# Substitutions in a minibinder against CEBPZOS

The target is the protein CEBPZOS from Cucujiformia.

Target sequence: MLIKNPKPAVRKWLKRGAVALFVIEGASFVGSYFLWYRVNTDRDTRKYLYQNYPSVLEAYYKIGETFDSQNQIRQIDLAYWNKES

Starting binder sequence: HEEELEELLRRLVRFFAEMLGLSDEQERALYEFIKEYGHNPPVMQHIGIDIMAAAAARGASEEEIEEAIDLFIEYIRRARQ

The predicted pose of the binder on its target:
Amino acid sequence: MLIKNPKPAVRKWLKRGAVALFVIEGASFVGSYFLWYRVNTDRDTRKYLYQNYPSVLEAYYKIGETFDSQNQIRQIDLAYWNKES
Amino acid sequence: HEEELEELLRRLVRFFAEMLGLSDEQERALYEFIKEYGHNPPVMQHIGIDIMAAAAARGASEEEIEEAIDLFIEYIRRARQ
């Protein structure tokens, strides 16, 4: 008994489709978590989105405002950026 | 009702799948993920950012993106009732 892969059928299924799809989607989701983190914590990142990808920033604001009506990140950001110009 | 919420989620996820060219398996995974985590604000912001960034990258029209946001927000509001 010298087989190093005692359950090749189970591993094969994981490698063929579900695991490969999960790894690609999982890695993509983990990578994009960092983008969300930057958007949520860094006004300069939100300014970049405001100038270049406004629909992404709009989604960020609207979702936050829908969960919490006291969310004023949009208003604070706009006031800050107006002073910069 | 729960049935109305699941129908709205189905419509939402179908719209995302068509806008982004998702496979049937990806569409199902997205449906189940939002159903499970749709009450969590950071997770939903993350999903929203991902979906809209992908839509922009594929050249989705402003009308498609605006409708996608509106459906997503409607789902969130309905789920919170």

Every complex described here is a computed model, and every binding outcome is a prediction drawn from such models rather than a measurement.

## 1. Binder positions 42 and 45

Changing proline 42 to valine and glutamine 45 to asparagine gives a variant that ranks worse than its parent, the starting design. In binder helix 3, Val42 keeps proline's contact with target Trp36. Asn45 still lies against the target but loses glutamine's hydrogen bonds to target Trp36 and the Tyr60 backbone, plausibly because its side chain is shorter.

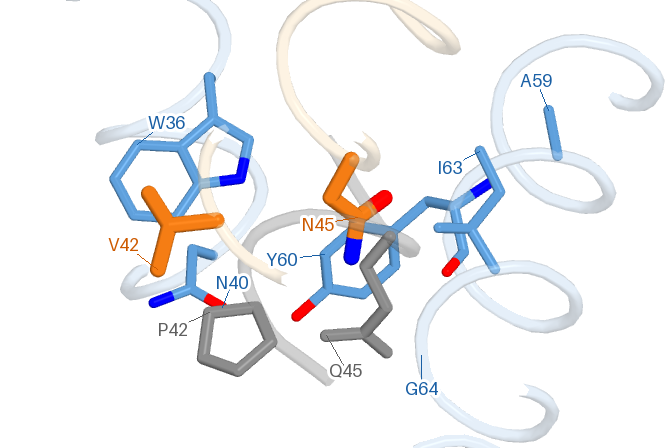
Glutamine 45 to asparagine and proline 42 to valine near target Trp36, Tyr60 and Ile63, with old side chains gray, new ones orange and target residues blue. These views use one predicted model apiece and draw its polar contacts as dashes; the discussion ignores those that don't recur across predictions.

## 2. Binder positions 53, 73 and 80

With alanine 53 to serine, isoleucine 73 to leucine and arginine 80 to phenylalanine, the design is predicted to bind far worse. In the parent's helix 4, Ile73 rests against target Lys62, Ile63 and Thr66, while Arg80 hydrogen-bonds to the backbone of target Phe67. Disturbing these contacts may matter, but the variant cannot be placed reliably on the target.

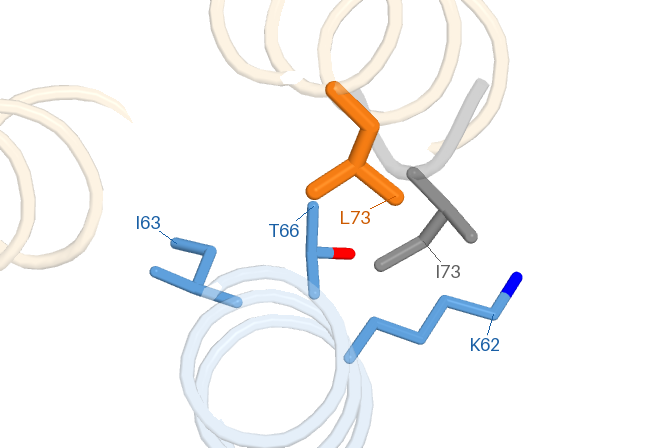
Isoleucine 73 to leucine beside target Lys62, Ile63 and Thr66.

## 3. Binder positions 26, 44 and 80

Glutamine 26 to histidine, methionine 44 to tryptophan and arginine 80 to leucine are together expected to hurt greatly. The parent's Met44 and Arg80 both touch target Phe67. Tryptophan could crowd that site, and a leucine side chain cannot donate arginine's hydrogen bond, although no dependable complex is available to check either idea.

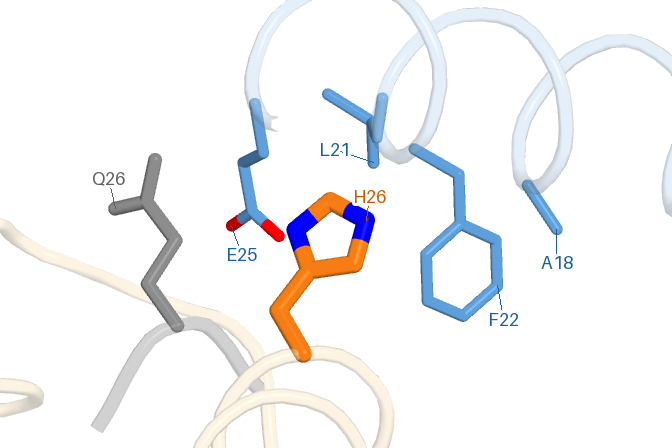
Glutamine 26 to histidine near target Leu21, Phe22 and Glu25.

## 4. Binder positions 44 and 50

The modelled interface deteriorates sharply with methionine 44 to aspartate and aspartate 50 to asparagine. In the parent, Asp50 hydrogen-bonds to target Ser32 and Met44 lies on target Phe67. A carboxylate beside that nonpolar ring would probably be unfavorable, but the variant's own contacts are uncertain.

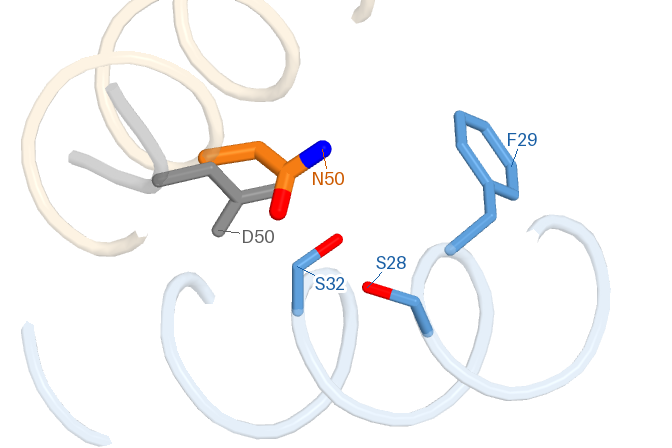
Aspartate 50 to asparagine with target Ser28, Phe29 and Ser32.

## 5. Binder positions 52, 70 and 76

A variant carrying methionine 52 to glutamine, aspartate 70 to histidine and isoleucine 76 to alanine ranks far worse. Its binding geometry is unresolved, but the parent suggests possible costs. Glutamine brings polarity toward target Val56 and Ala59, histidine removes the charge that pairs with target Lys62, and alanine offers little to target Ile63, Thr66 and Phe67.

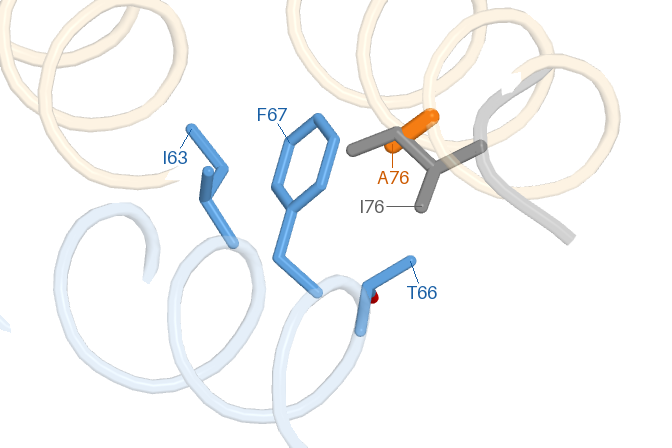
Isoleucine 76 to alanine facing target Ile63, Thr66 and Phe67.

## 6. Binder positions 26, 42 and 49

Combining glutamine 26 to arginine, proline 42 to glutamate and isoleucine 49 to phenylalanine yields a design predicted to bind better, which becomes the parent. In binder helix 2, Arg26 forms a salt bridge with target Glu25, which glutamine only grazes. Binder Phe49 occupies isoleucine's site among target Leu35, Trp36, Val39, Val56 and Tyr60 and also reaches target Leu49, suggesting that the ring fills this hydrophobic pocket more completely.

The binder shifts, bringing its Ala56 against target Tyr53. Binder Glu42 has no lasting contact and Gln45 loses its hydrogen bonds, so those bonds appear dispensable in this arrangement.

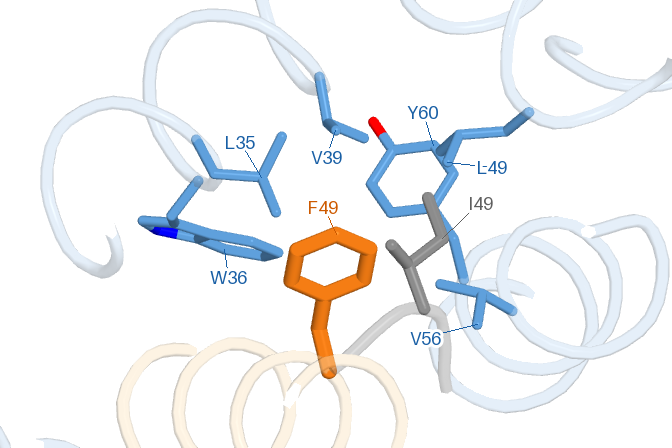
Isoleucine 49 to phenylalanine among target Leu35, Trp36, Val39, Leu49, Val56 and Tyr60.

## 7. Binder positions 26 and 44

Returning arginine 26 to glutamine while changing methionine 44 to isoleucine is expected to hurt severely. Binder Gln26 touches target Phe22, and the salt bridge to target Glu25 disappears. Since binder Ile44 still meets target Phe67, the lost charge pair is the more visible explanation, though isoleucine's branched shape may contribute.

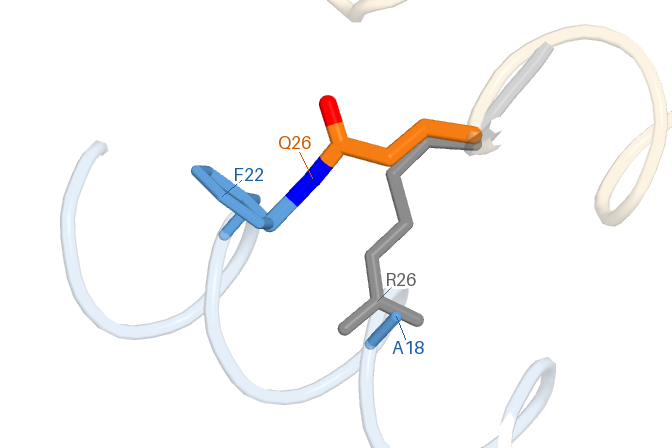
Arginine 26 to glutamine near target Ala18 and Phe22, with the old binder superimposed on the new pose.

## 8. Binder positions 37, 58 and 77

Predicted binding is far worse after tyrosine 37 to leucine, arginine 58 to lysine and arginine 77 to threonine. In the parent, Tyr37 has no consistent target partner, and the arginines merely brush target Glu25 and Thr66. These contacts do not explain the decline, and the variant yields no trustworthy complex.

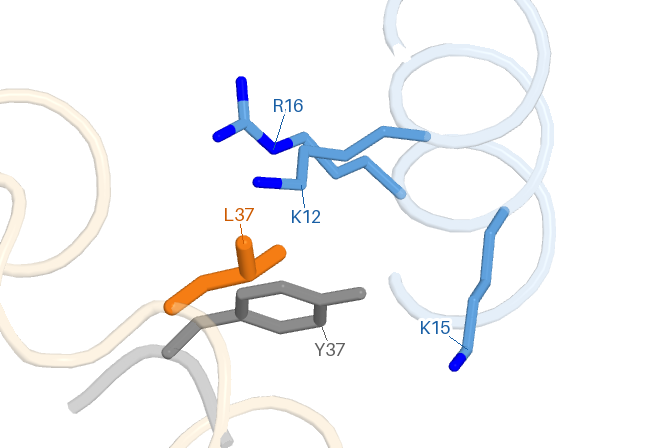
Tyrosine 37 to leucine with target Lys12, Lys15 and Arg16.

## 9. Binder positions 47 and 69

Isoleucine 47 to phenylalanine and isoleucine 69 to threonine leave the ranking essentially unchanged, and the parent is retained. Binder Phe47 gains a contact with target Val23, while the smaller Thr69 keeps isoleucine's partners, target Ala59 and Lys62. Additional contact evidently need not improve the prediction.

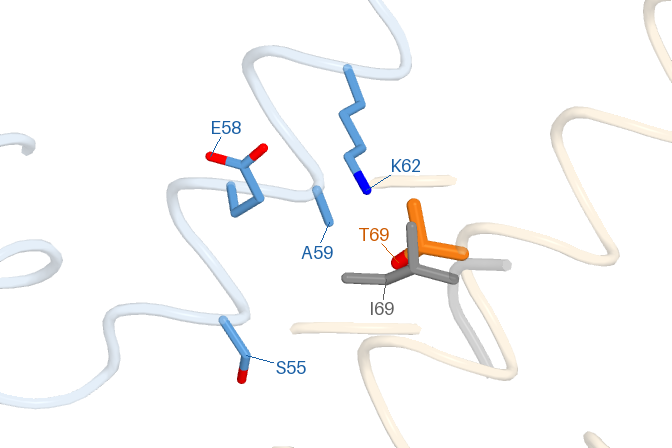
Isoleucine 69 to threonine beside target Ala59 and Lys62.

## 10. Binder positions 69 and 77

The pairing of isoleucine 69 to glutamine with arginine 77 to leucine ranks worse. Binder Gln69 stays on target Ala59 and Lys62, and Leu77 settles against target Thr66. Elsewhere, binder Phe49 loses contact with target Leu35 and Tyr60, so the changes in helix 4 may loosen the fit in the pocket.

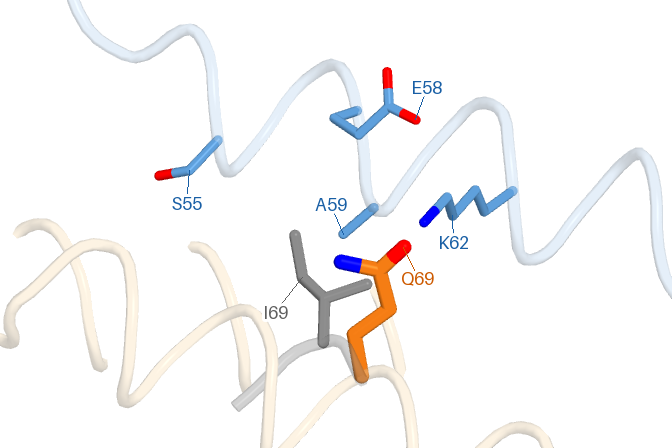
Isoleucine 69 to glutamine near target Glu58, Ala59 and Lys62.

## 11. Binder positions 69 and 73

With isoleucine 69 to leucine and isoleucine 73 to valine, the modelled interface deteriorates. Binder Leu69 extends its contacts to target Glu58 and Ile63, and Val73 adds target Thr66, but binder Ala56 separates from target Tyr53. Leucine may alter how the helices sit together, although the contacts, mostly gains, offer no clear explanation.

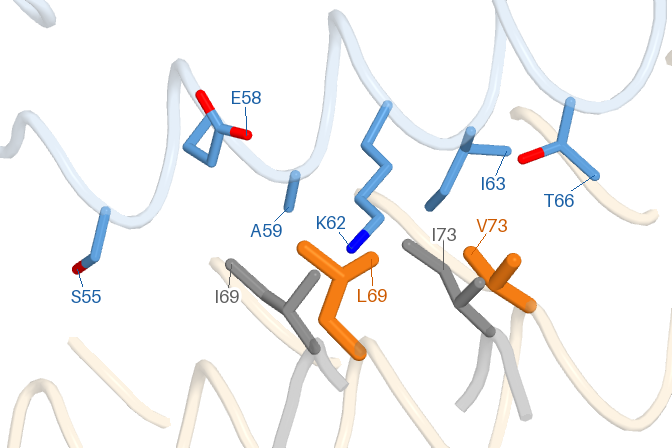
Isoleucine 69 to leucine and isoleucine 73 to valine along target Glu58, Ala59, Lys62, Ile63 and Thr66.

## 12. Binder positions 30, 49 and 69

Leucine 30 to alanine, phenylalanine 49 to tyrosine and isoleucine 69 to leucine produce a variant predicted to bind far worse. The binder moves, and its Tyr49 touches target Trp36, Tyr60 and Ile63 while giving up target Leu35, Val39, Leu49 and Val56. The nonpolar pocket probably accommodates a hydroxyl poorly, though the other substitutions may share responsibility.

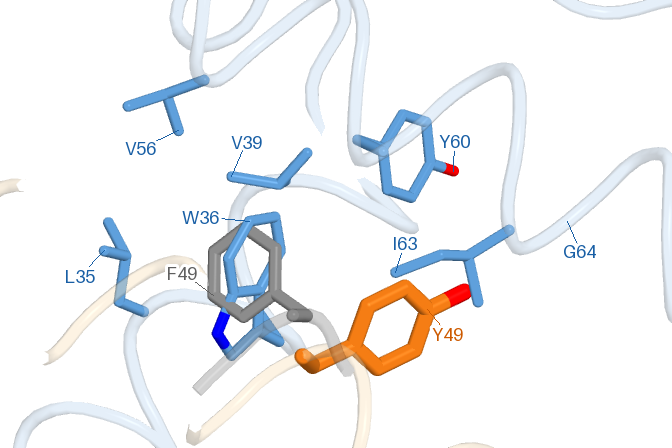
Phenylalanine 49 to tyrosine with target Trp36, Val39, Val56, Tyr60 and Ile63.

## 13. Binder positions 50, 69 and 73

The modelled interface improves with aspartate 50 to threonine, isoleucine 69 to threonine and isoleucine 73 to valine, and all three are carried forward. Binder Thr50 sits against target Ser32, which the parent's aspartate scarcely reaches. Nearby, binder His46 gains contact with target Phe29 and a hydrogen bond to the backbone of target Tyr33.

Binder Thr69 keeps its partners, and Val73 adds target Thr66. Compact side chains may let the helices seat more closely, but no substitution can be credited alone.

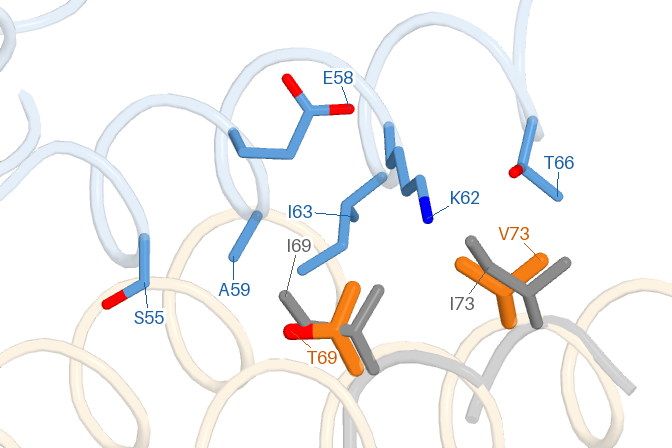
Isoleucine 69 to threonine and isoleucine 73 to valine opposite target Ala59, Lys62 and Thr66.

## 14. Binder positions 48, 50 and 77

Glycine 48 to phenylalanine, threonine 50 to asparagine and arginine 77 to leucine are expected to hurt. Binder Phe48 reaches target Ala59 and Ile63, Asn50 remains on target Ser32, and Leu77 meets target Thr66. However, binder His46 loses its contact with target Phe29 and its hydrogen bonds to target Ser32 and Tyr33, perhaps because added bulk disturbs the seating of helix 3.

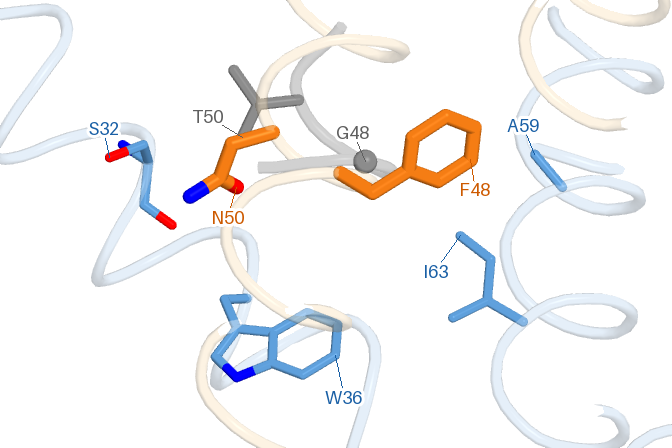
Threonine 50 to asparagine and glycine 48 to phenylalanine with target Ser32, Trp36, Ala59 and Ile63.

## 15. Binder positions 62 and 72

The design ranks worse after glutamate 62 to arginine and phenylalanine 72 to glutamine. Binder Arg62 largely withdraws from target Ser55, and Phe49 loses target Tyr60. Binder Gln72 still touches target Ile63, but an amide is probably a poorer partner than an aromatic ring for that aliphatic side chain.

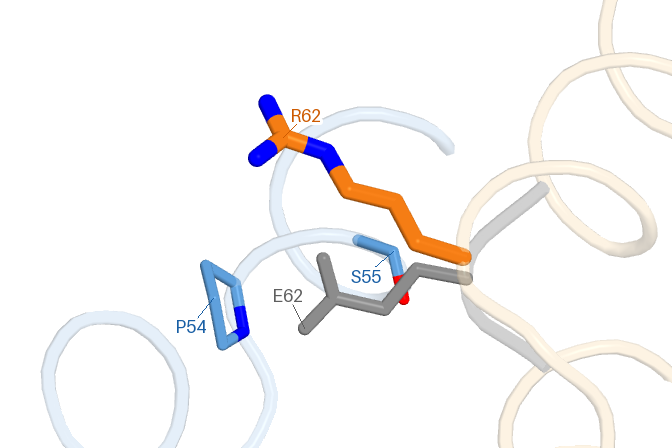
Glutamate 62 to arginine near target Pro54 and Ser55.

## 16. Binder positions 57 and 62

Alanine 57 to leucine and glutamate 62 to proline are expected to help, and this variant becomes the parent. Binder Leu57 only skims target Tyr53, and Pro62 makes less contact with target Ser55 than glutamate does, so contacts do not account for the gain. Proline might favor the start of binder helix 4, but this is conjecture.

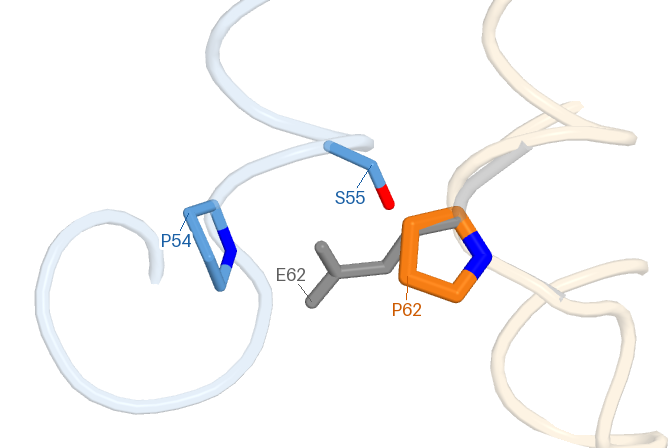
Glutamate 62 to proline near target Pro54 and Ser55.

## 17. Binder positions 62, 65 and 76

Proline 62 to tyrosine, isoleucine 65 to serine and isoleucine 76 to phenylalanine make predicted binding far worse. Binder Tyr62 spreads over target Pro54, Ser55 and Glu58, but Ser65 nearly loses target Ser55 and Phe76 loses target Thr66. Binder Phe49, Ala56 and Arg80 also part from target Leu49, Tyr53 and Phe67, respectively, suggesting a poorer fit across the interface.

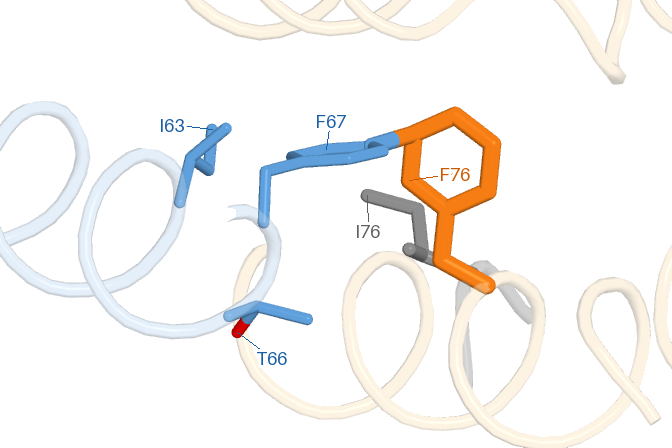
Isoleucine 76 to phenylalanine beside target Ile63, Thr66 and Phe67.

## 18. Binder positions 45, 73 and 80

The variant with glutamine 45 to valine, valine 73 to isoleucine and arginine 80 to alanine ranks far worse. The parent's Gln45 spans target Trp36, Ile63 and Phe67, and its Arg80 also lies against that phenylalanine. Shortening both may uncover this surface, although the modelled placement is too uncertain to confirm it.

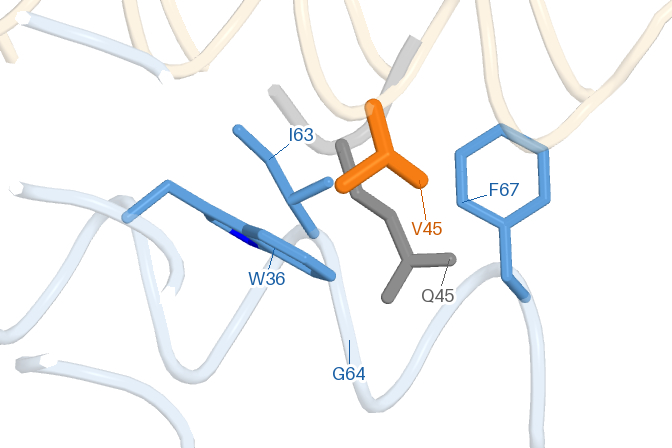
Glutamine 45 to valine with target Trp36, Ile63 and Phe67.

## What the predictions favor

The best design is variant 16, which ranks far better than the start. It carries Arg26, Glu42 and Phe49 from variant 6, Thr50, Thr69 and Val73 from variant 13, and its own Leu57 and Pro62.

Final binder sequence: HEEELEELLRRLVRFFAEMLGLSDERERALYEFIKEYGHNPEVMQHIGFTIMAAAALRGASPEEIEEATDLFVEYIRRARQ

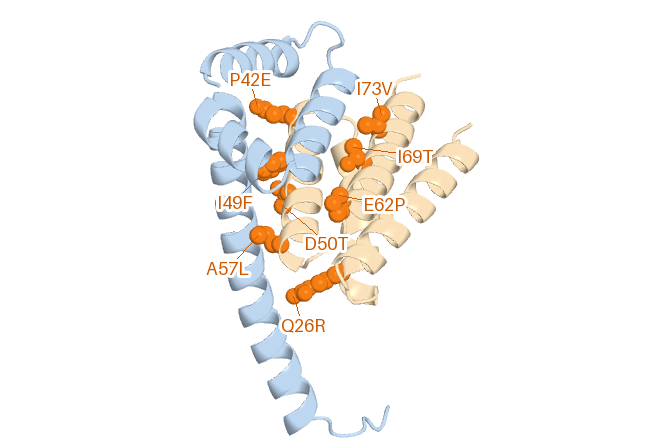
The final complex, with the target pale blue, the binder pale orange and side chains that differ from the start shown as orange spheres.

Because every variant combines substitutions, preferences at single positions remain inferences. On binder helix 3, the predictions favor a nonpolar aromatic ring at 49, in the pocket of target Trp36, Val39, Leu49, Val56 and Tyr60. Beside it they favor histidine at 46, hydrogen-bonded to target Ser32 and the Tyr33 backbone, and threonine at 50.

The hydrophobic surface around target Ile63 and Phe67 appears to need the cover given by binder Pro41, Met44, Gln45, Phe72, Ile76 and Arg80. Compact residues at binder positions 69 and 73 suit target Ala59, Lys62 and Thr66. Complementary charges complete the interface, with binder Arg26 facing target Glu25 and binder Asp70 facing target Lys62.

The predictions disfavor designs that put a hydroxyl on the binder's ring at 49, remove either charge pair, place leucine or glutamine at 69, or shorten or enlarge the side chains around target Phe67. New contacts elsewhere appear to be a poor exchange for those made by binder His46 and Phe49.